# Editing an antibody Fv against SarZ

The target was the HTH-type transcriptional regulator SarZ.

Target sequence: MVEEALKLEHQLCFPLYAAARKVTGLYTPFLKPLRLTYTQYLVFLVLWERDGLSVSEIGKKLKLDNGTLTPLLKKMEELGHLVRRRSREDERSVIVSLTEQGRELKEKVREIPAKVGNCVQLSEKEAGQLYHLLYQILET

Starting Fv, with heavy chain (HC) and light chain (LC) each numbered sequentially: VH: QVQLVQSGAEVKKPGASVKVSCKASGYNFFGSATHWVRQAPGQGLEWMGYIWPLIDLTKYNEKFKGKATMTSDTSASTAYMELSSLRSDDTAVYYCARYDDLKGGLDYWGQGTTVTVSS VL: DIVMTQSPSTLSASVGDRVTITCKASQSVKKYLAWYQQKPGKAPKLLISDASTLQSGVPSRFSGSGSGTEFTLTISSLQPDDFATYFCQQDDNSPLTFGQGTKLEIK

The predicted pose of the binder on its target:
């Protein structure tokens, strides 16, 4: 019983961890030429949909706390992708906006989601089941 | 108990629009995809698409792109389908149905909404 | 689009008969096939999902089998309530597609 509970194939968190690394790794050949990390790409996805968000709002969308997000955004600012400014309405709030350079990258990544999707060996139904279960975990 | 209740029958002239509602109860509407299926008189079933609020995804059968617009109001647990530029061959019964993402299949259906297009 | 072809289109049978309806897919849908029953003027009712999983409240005389491209719905002993139209449907990939239906009639 103790040996059964310690078997790798009985650890739910291992296939989650391994699959996440595999799927995010599929982005590397497409993001590396653009000098982007996967997490920087995620921040871009949020801001390309809606620019001028607070750090807290970005954190909610990405399921990241401010301690993780702040160094990521600071690095992106150093690279010229975005700017961070205090809100005029609330000095404690930091607003994140894309630079022109950051906005222009959108066109270079437009085909990446489809190309990565083609590498994942799941039917649309199987992907739907996986989405449902993953978001169920994320909402607890 | 799971239930989907659709709006009532509609009679329309060609060129008009119609918006069909589908009110859900007894389950997590936000977390489930709501599908739309039509059945022309004396014909089989034809899948139109779905809306899935959880991931903000709407998917259309290519045949109905531009004809149908699917929306939802999560606070009212209601899905909508609007049909535009109606023609006589849009005459059909339109069903909404819940898709069970885990077990599969359209397991609960609305009662259907008859849309009749005649000049 | 994945084409679903049912046979027969019409089936005449008597109460107590064993009947079988076949559904063929134009490409593999794995096990992702559902069966529905529809009576005149009513919404379809899900009988079977994932090829062989019987829905709660569906009589055990209904069964499904198959995988890949060929599937069957079997009614082991036909009852008066079973005279209806039956549809198969693949839900592996969009667009979801139905078979053309099989009308089961009293002989």

All structures and changes in binding described here were computed, with none measured at the bench.

## Design 1: LC S94H

With LC S94H in CDR-L3, predicted affinity decreased, and the starting design remained the parent. A small hydroxyl side chain gave way to a ring, but neither antibody could be placed reliably on the target, so contacts could not explain the loss.

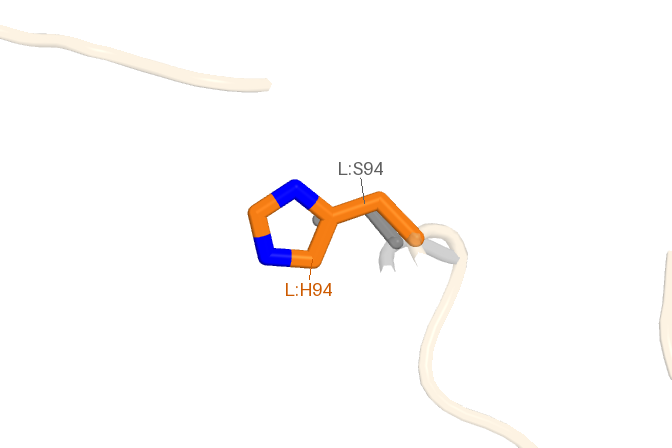
LC S94H, with the parent laid onto the new pose and no target residue near enough to draw; close-ups show old side chains in gray, new ones in orange and target residues in blue. Throughout, dashed lines are the polar contacts of just the one model drawn; only those that persist from model to model count as bonds in the text.

## Design 2: HC D101S

HC D101S in CDR-H3 left predicted binding about the same and was not kept. Both poses were uncertain, though the result suggested that removing this negative charge made little difference by itself.

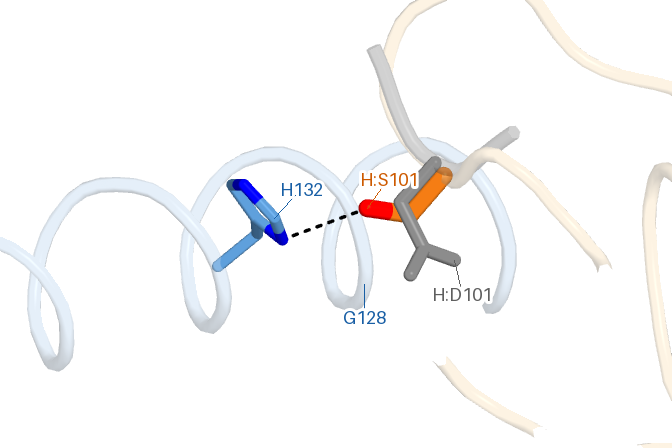
HC D101S with target G128 and H132.

## Design 3: LC D50E

The design carrying LC D50E in CDR-L2 was predicted to bind more weakly than the parent. Glutamate kept the charge and added one carbon, so length may have mattered, but neither pose was dependable enough to show how.

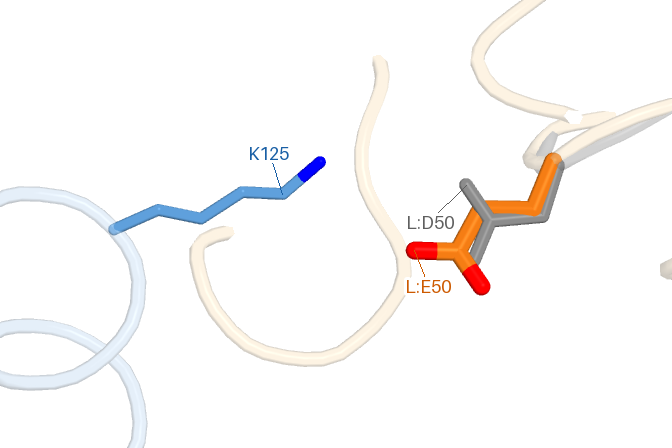
LC D50E with target K125, the parent laid onto the new pose.

## Design 4: HC Y99E

HC Y99E made binding less likely, by the model. It swapped an aromatic ring in CDR-H3 for an acid. With no trustworthy pose before or after, the cause stayed open.

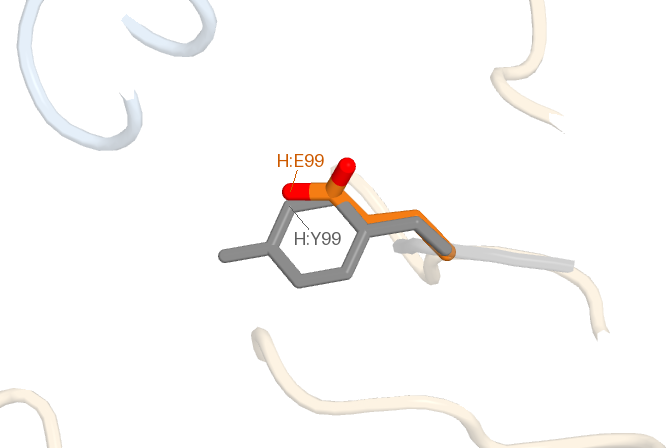
HC Y99E, with the parent laid onto the new pose and no target residue in drawing range.

## Design 5: HC L102Y

After HC L102Y, also in CDR-H3, the modelled interface deteriorated. Tyrosine is bulkier and more polar than leucine, but both poses were too uncertain to implicate either property.

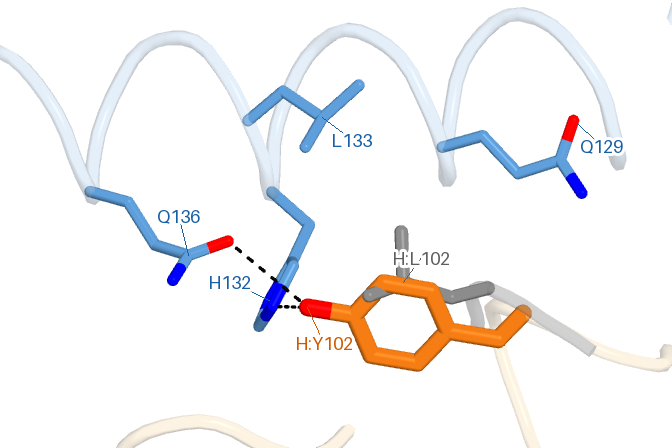
HC L102Y with target Q129, H132, L133 and Q136.

## Design 6: HC W52A

HC W52A in CDR-H2 was predicted to bind worse. Trimming tryptophan to a methyl group may have cost packing surface, although neither design had a pose firm enough to confirm it.

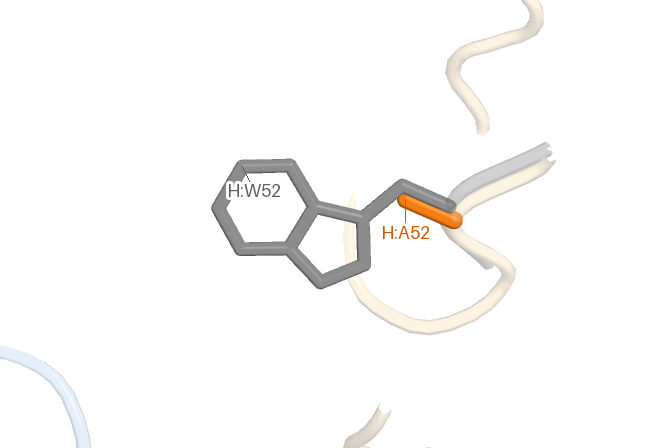
HC W52A, with the parent laid onto the new pose and no target residue near enough to show.

## Design 7: LC Y32W

Predicted affinity fell with LC Y32W in CDR-L1, leaving the starting design as the parent. The edit enlarged the ring and removed its hydroxyl. Placement on the target was doubtful for both versions, so contacts offered no explanation.

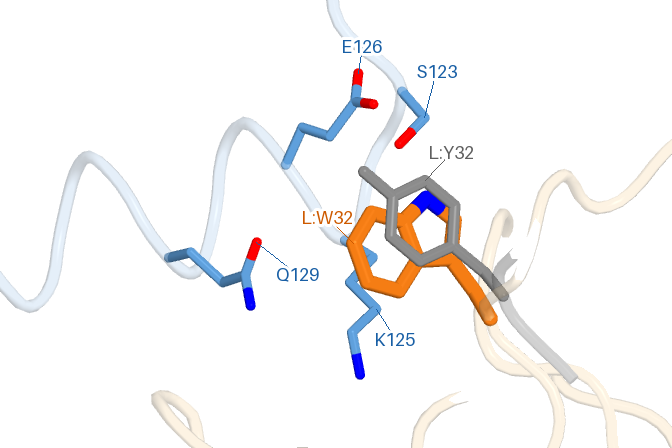
LC Y32W with target S123, K125, E126 and Q129.

## Design 8: HC D101Y

The HC D101Y design was predicted to bind more tightly and became the parent. The aspartate version had lacked a reliable pose, but now the CDR-H3 tyrosine rested against G128 in a target helix and made a backbone hydrogen bond to target Q129.

Glycine has no side chain, so it leaves room on a helix for a flat ring. Since serine at HC 101 had changed little, the gain probably came from added packing more than from losing the charge.

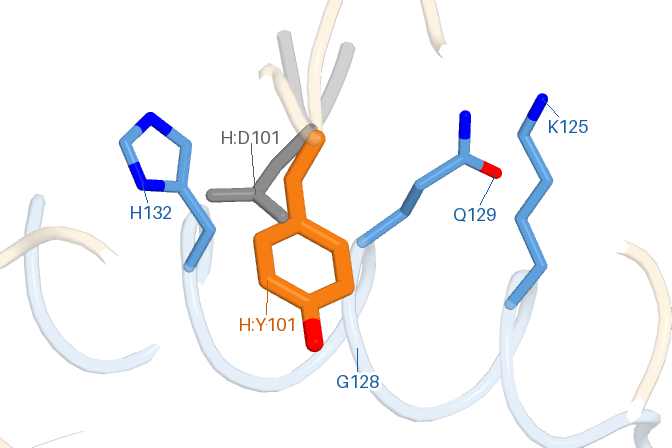
HC D101Y with target K125, G128, Q129 and H132.

## Design 9: LC D92S

Against the new parent, LC D92S weakened predicted binding and was dropped. The CDR-L3 aspartate had made side-chain and backbone hydrogen bonds with S123 in a target loop, plus backbone-to-backbone bonds with target E124 and K125. With serine, the pose became uncertain. The shorter, uncharged side chain may have been a poorer anchor for that network.

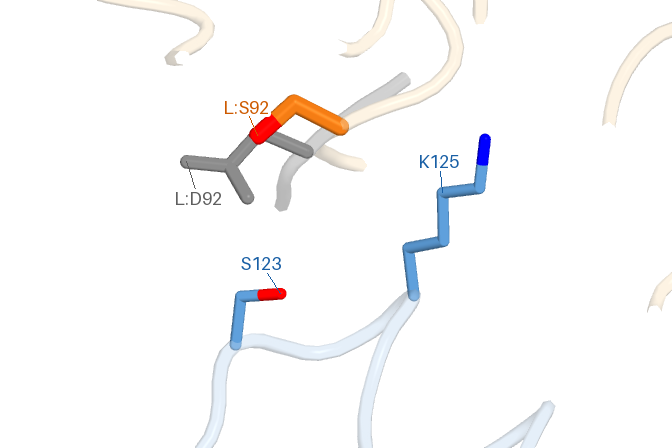
LC D92S with target S123 and K125.

## Design 10: HC L54N

HC L54N in CDR-H2 caused a large drop in predicted affinity and was set aside. Leucine had only grazed target Y135, yet the asparagine design could not be placed reliably. A polar amide may suit that aromatic neighbour poorly, though so light a contact did not explain the size of the loss.

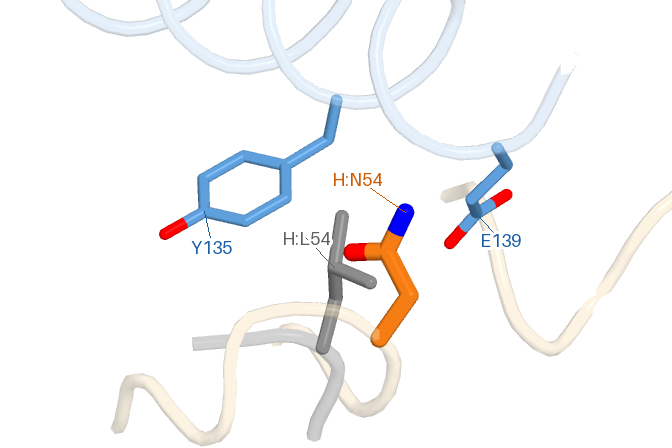
HC L54N with target Y135 and E139.

## Design 11: HC G31Y

With HC G31Y in CDR-H1, the modelled interface improved greatly, and the edit joined HC D101Y in the parent. Glycine had made no consistent contact, whereas tyrosine lay against target E139. The ring probably helped by reaching helix surface that glycine could not, and it may also have made the loop less flexible.

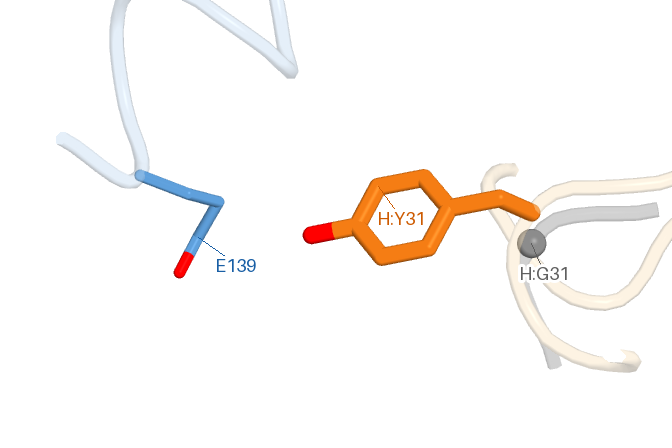
HC G31Y with target E139.

## Design 12: LC N93Q

LC N93Q in CDR-L3 was predicted to bind worse, so the parent stood. Asparagine had nestled against target E124 and hydrogen-bonded to its backbone, while glutamine only brushed that residue. Both carry an amide, which suggested that one extra carbon moved it out of bonding position.

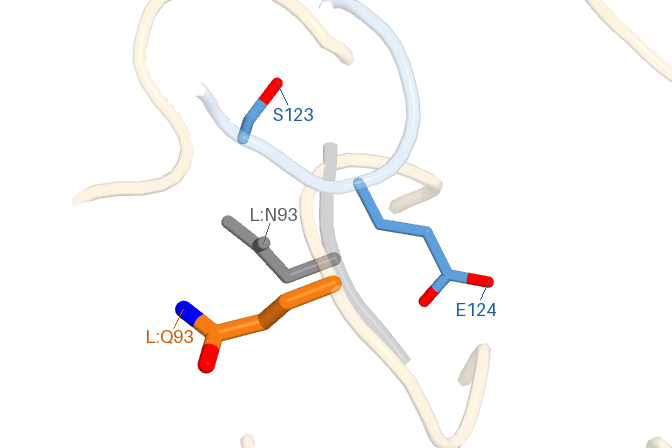
LC N93Q with target S123 and E124.

## Design 13: LC L96Y

Predicted affinity increased with LC L96Y in CDR-L3, and the edit was carried forward. Leucine had no lasting contact with the target, and tyrosine just reached target E124 and K125. The larger side chain may have filled a gap or supported the loop, but such faint contacts did not settle the reason.

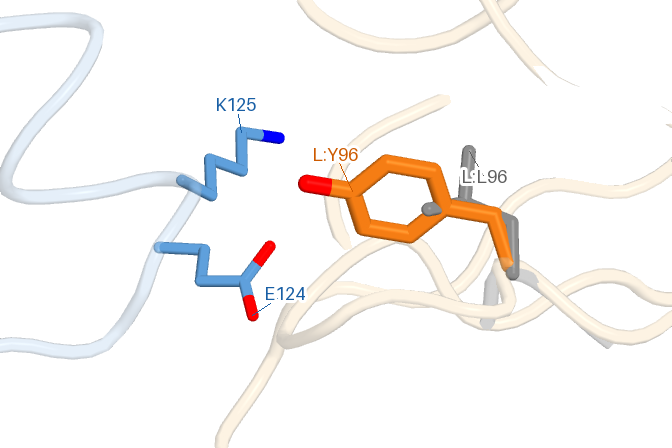
LC L96Y with target E124 and K125.

## Design 14: LC D91R

By the model, LC D91R was far less likely to bind, and it was discarded. The CDR-L3 aspartate had sat against target K125 and formed a salt bridge with it, whereas arginine left no dependable pose. Losing that bridge was the likely cause, perhaps compounded by putting a positive charge beside the lysine.

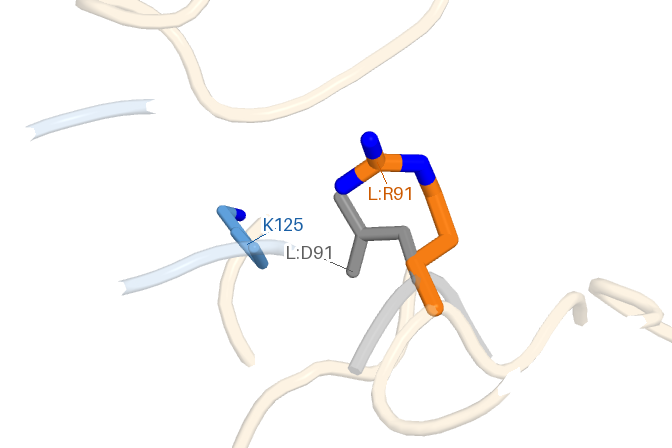
LC D91R with target K125, the variant laid onto the parent's pose.

## Design 15: LC D91W

The LC D91W design was predicted to bind much more weakly and was not kept. Tryptophan could not replace the salt bridge to target K125, and the pose was again uncertain. Because it is neutral, repulsion alone could not explain both results here. The missing acid, possibly along with added bulk, fitted both.

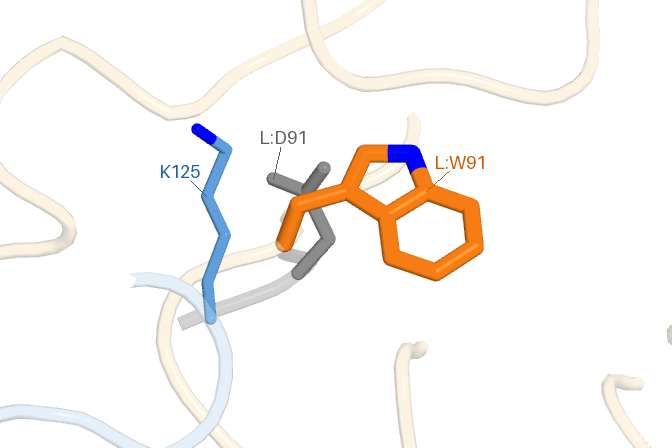
LC D91W with target K125.

## Design 16: HC W52L

The modelled interface deteriorated sharply with HC W52L, and the parent was retained. The CDR-H2 tryptophan had lain across target G128 and Y131, while the leucine design had no reliable placement. Together with the alanine result, this suggested that the site needed a broad, flat ring and that hydrophobicity alone was not enough.

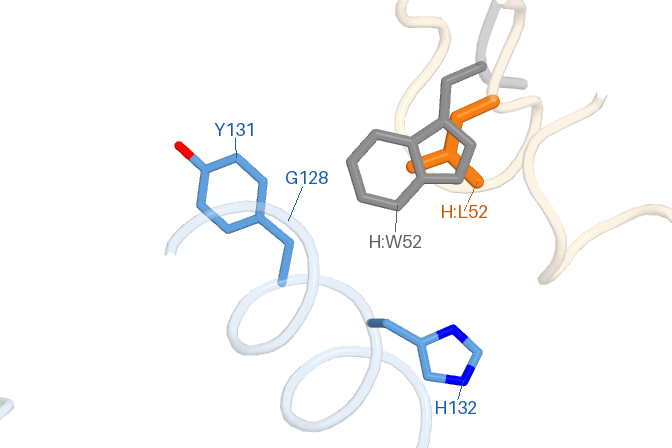
HC W52L with target G128, Y131 and H132.

## HC G31Y, HC D101Y and LC L96Y together

The best design of the series carried these three tyrosine edits. It was predicted to bind far better than the start, with moderate confidence in its modelled interface.

Final sequence: VH: QVQLVQSGAEVKKPGASVKVSCKASGYNFFYSATHWVRQAPGQGLEWMGYIWPLIDLTKYNEKFKGKATMTSDTSASTAYMELSSLRSDDTAVYYCARYDYLKGGLDYWGQGTTVTVSS VL: DIVMTQSPSTLSASVGDRVTITCKASQSVKKYLAWYQQKPGKAPKLLISDASTLQSGVPSRFSGSGSGTEFTLTISSLQPDDFATYFCQQDDNSPYTFGQGTKLEIK

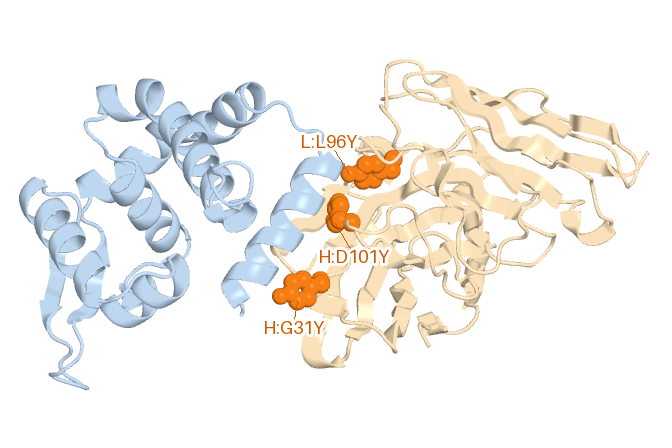
The final complex, with the target in pale blue, the antibody in pale orange and the side chains from HC G31Y, HC D101Y and LC L96Y as orange spheres.

## What SarZ wants from a binder

The predictions favored a binder that met two kinds of surface along the mostly helical target stretch from S123 to E139.

At the polar end, they favored matched charges and well-placed hydrogen bonds. The short acids LC D50 and LC D91 formed salt bridges with target K125, while HC K59 and LC K30 paired with target E124 and E126, respectively, although those antibody lysines were never varied. Compact polar residues at LC D92, N93 and S94 hydrogen-bonded along target S123 to K125, and LC Y32 bonded to target E126. Tyrosine was preferred to leucine at LC 96, despite making little contact.

Further along, they favored aromatic and hydrophobic packing. The rings of HC W52 and HC Y101 covered target G128 and its neighbours. Aliphatic side chains surrounded them, with HC I55 on target Y131, HC L54 on target Y135, and HC L102 on target H132 and L133. HC Y31 supplied another ring, though its partner was less certain: target E139 when introduced, and target H132 in the final model.

The predictions argued against removing the acid at LC 91 or LC 92, shrinking HC W52, or making HC L54 polar. Extra size was no general remedy either, since larger residues fared worse at LC 32, 50, 91, 93 and 94 and at HC 102. Added rings were favored at HC 31, HC 101 and LC 96, with the short polar contacts left intact.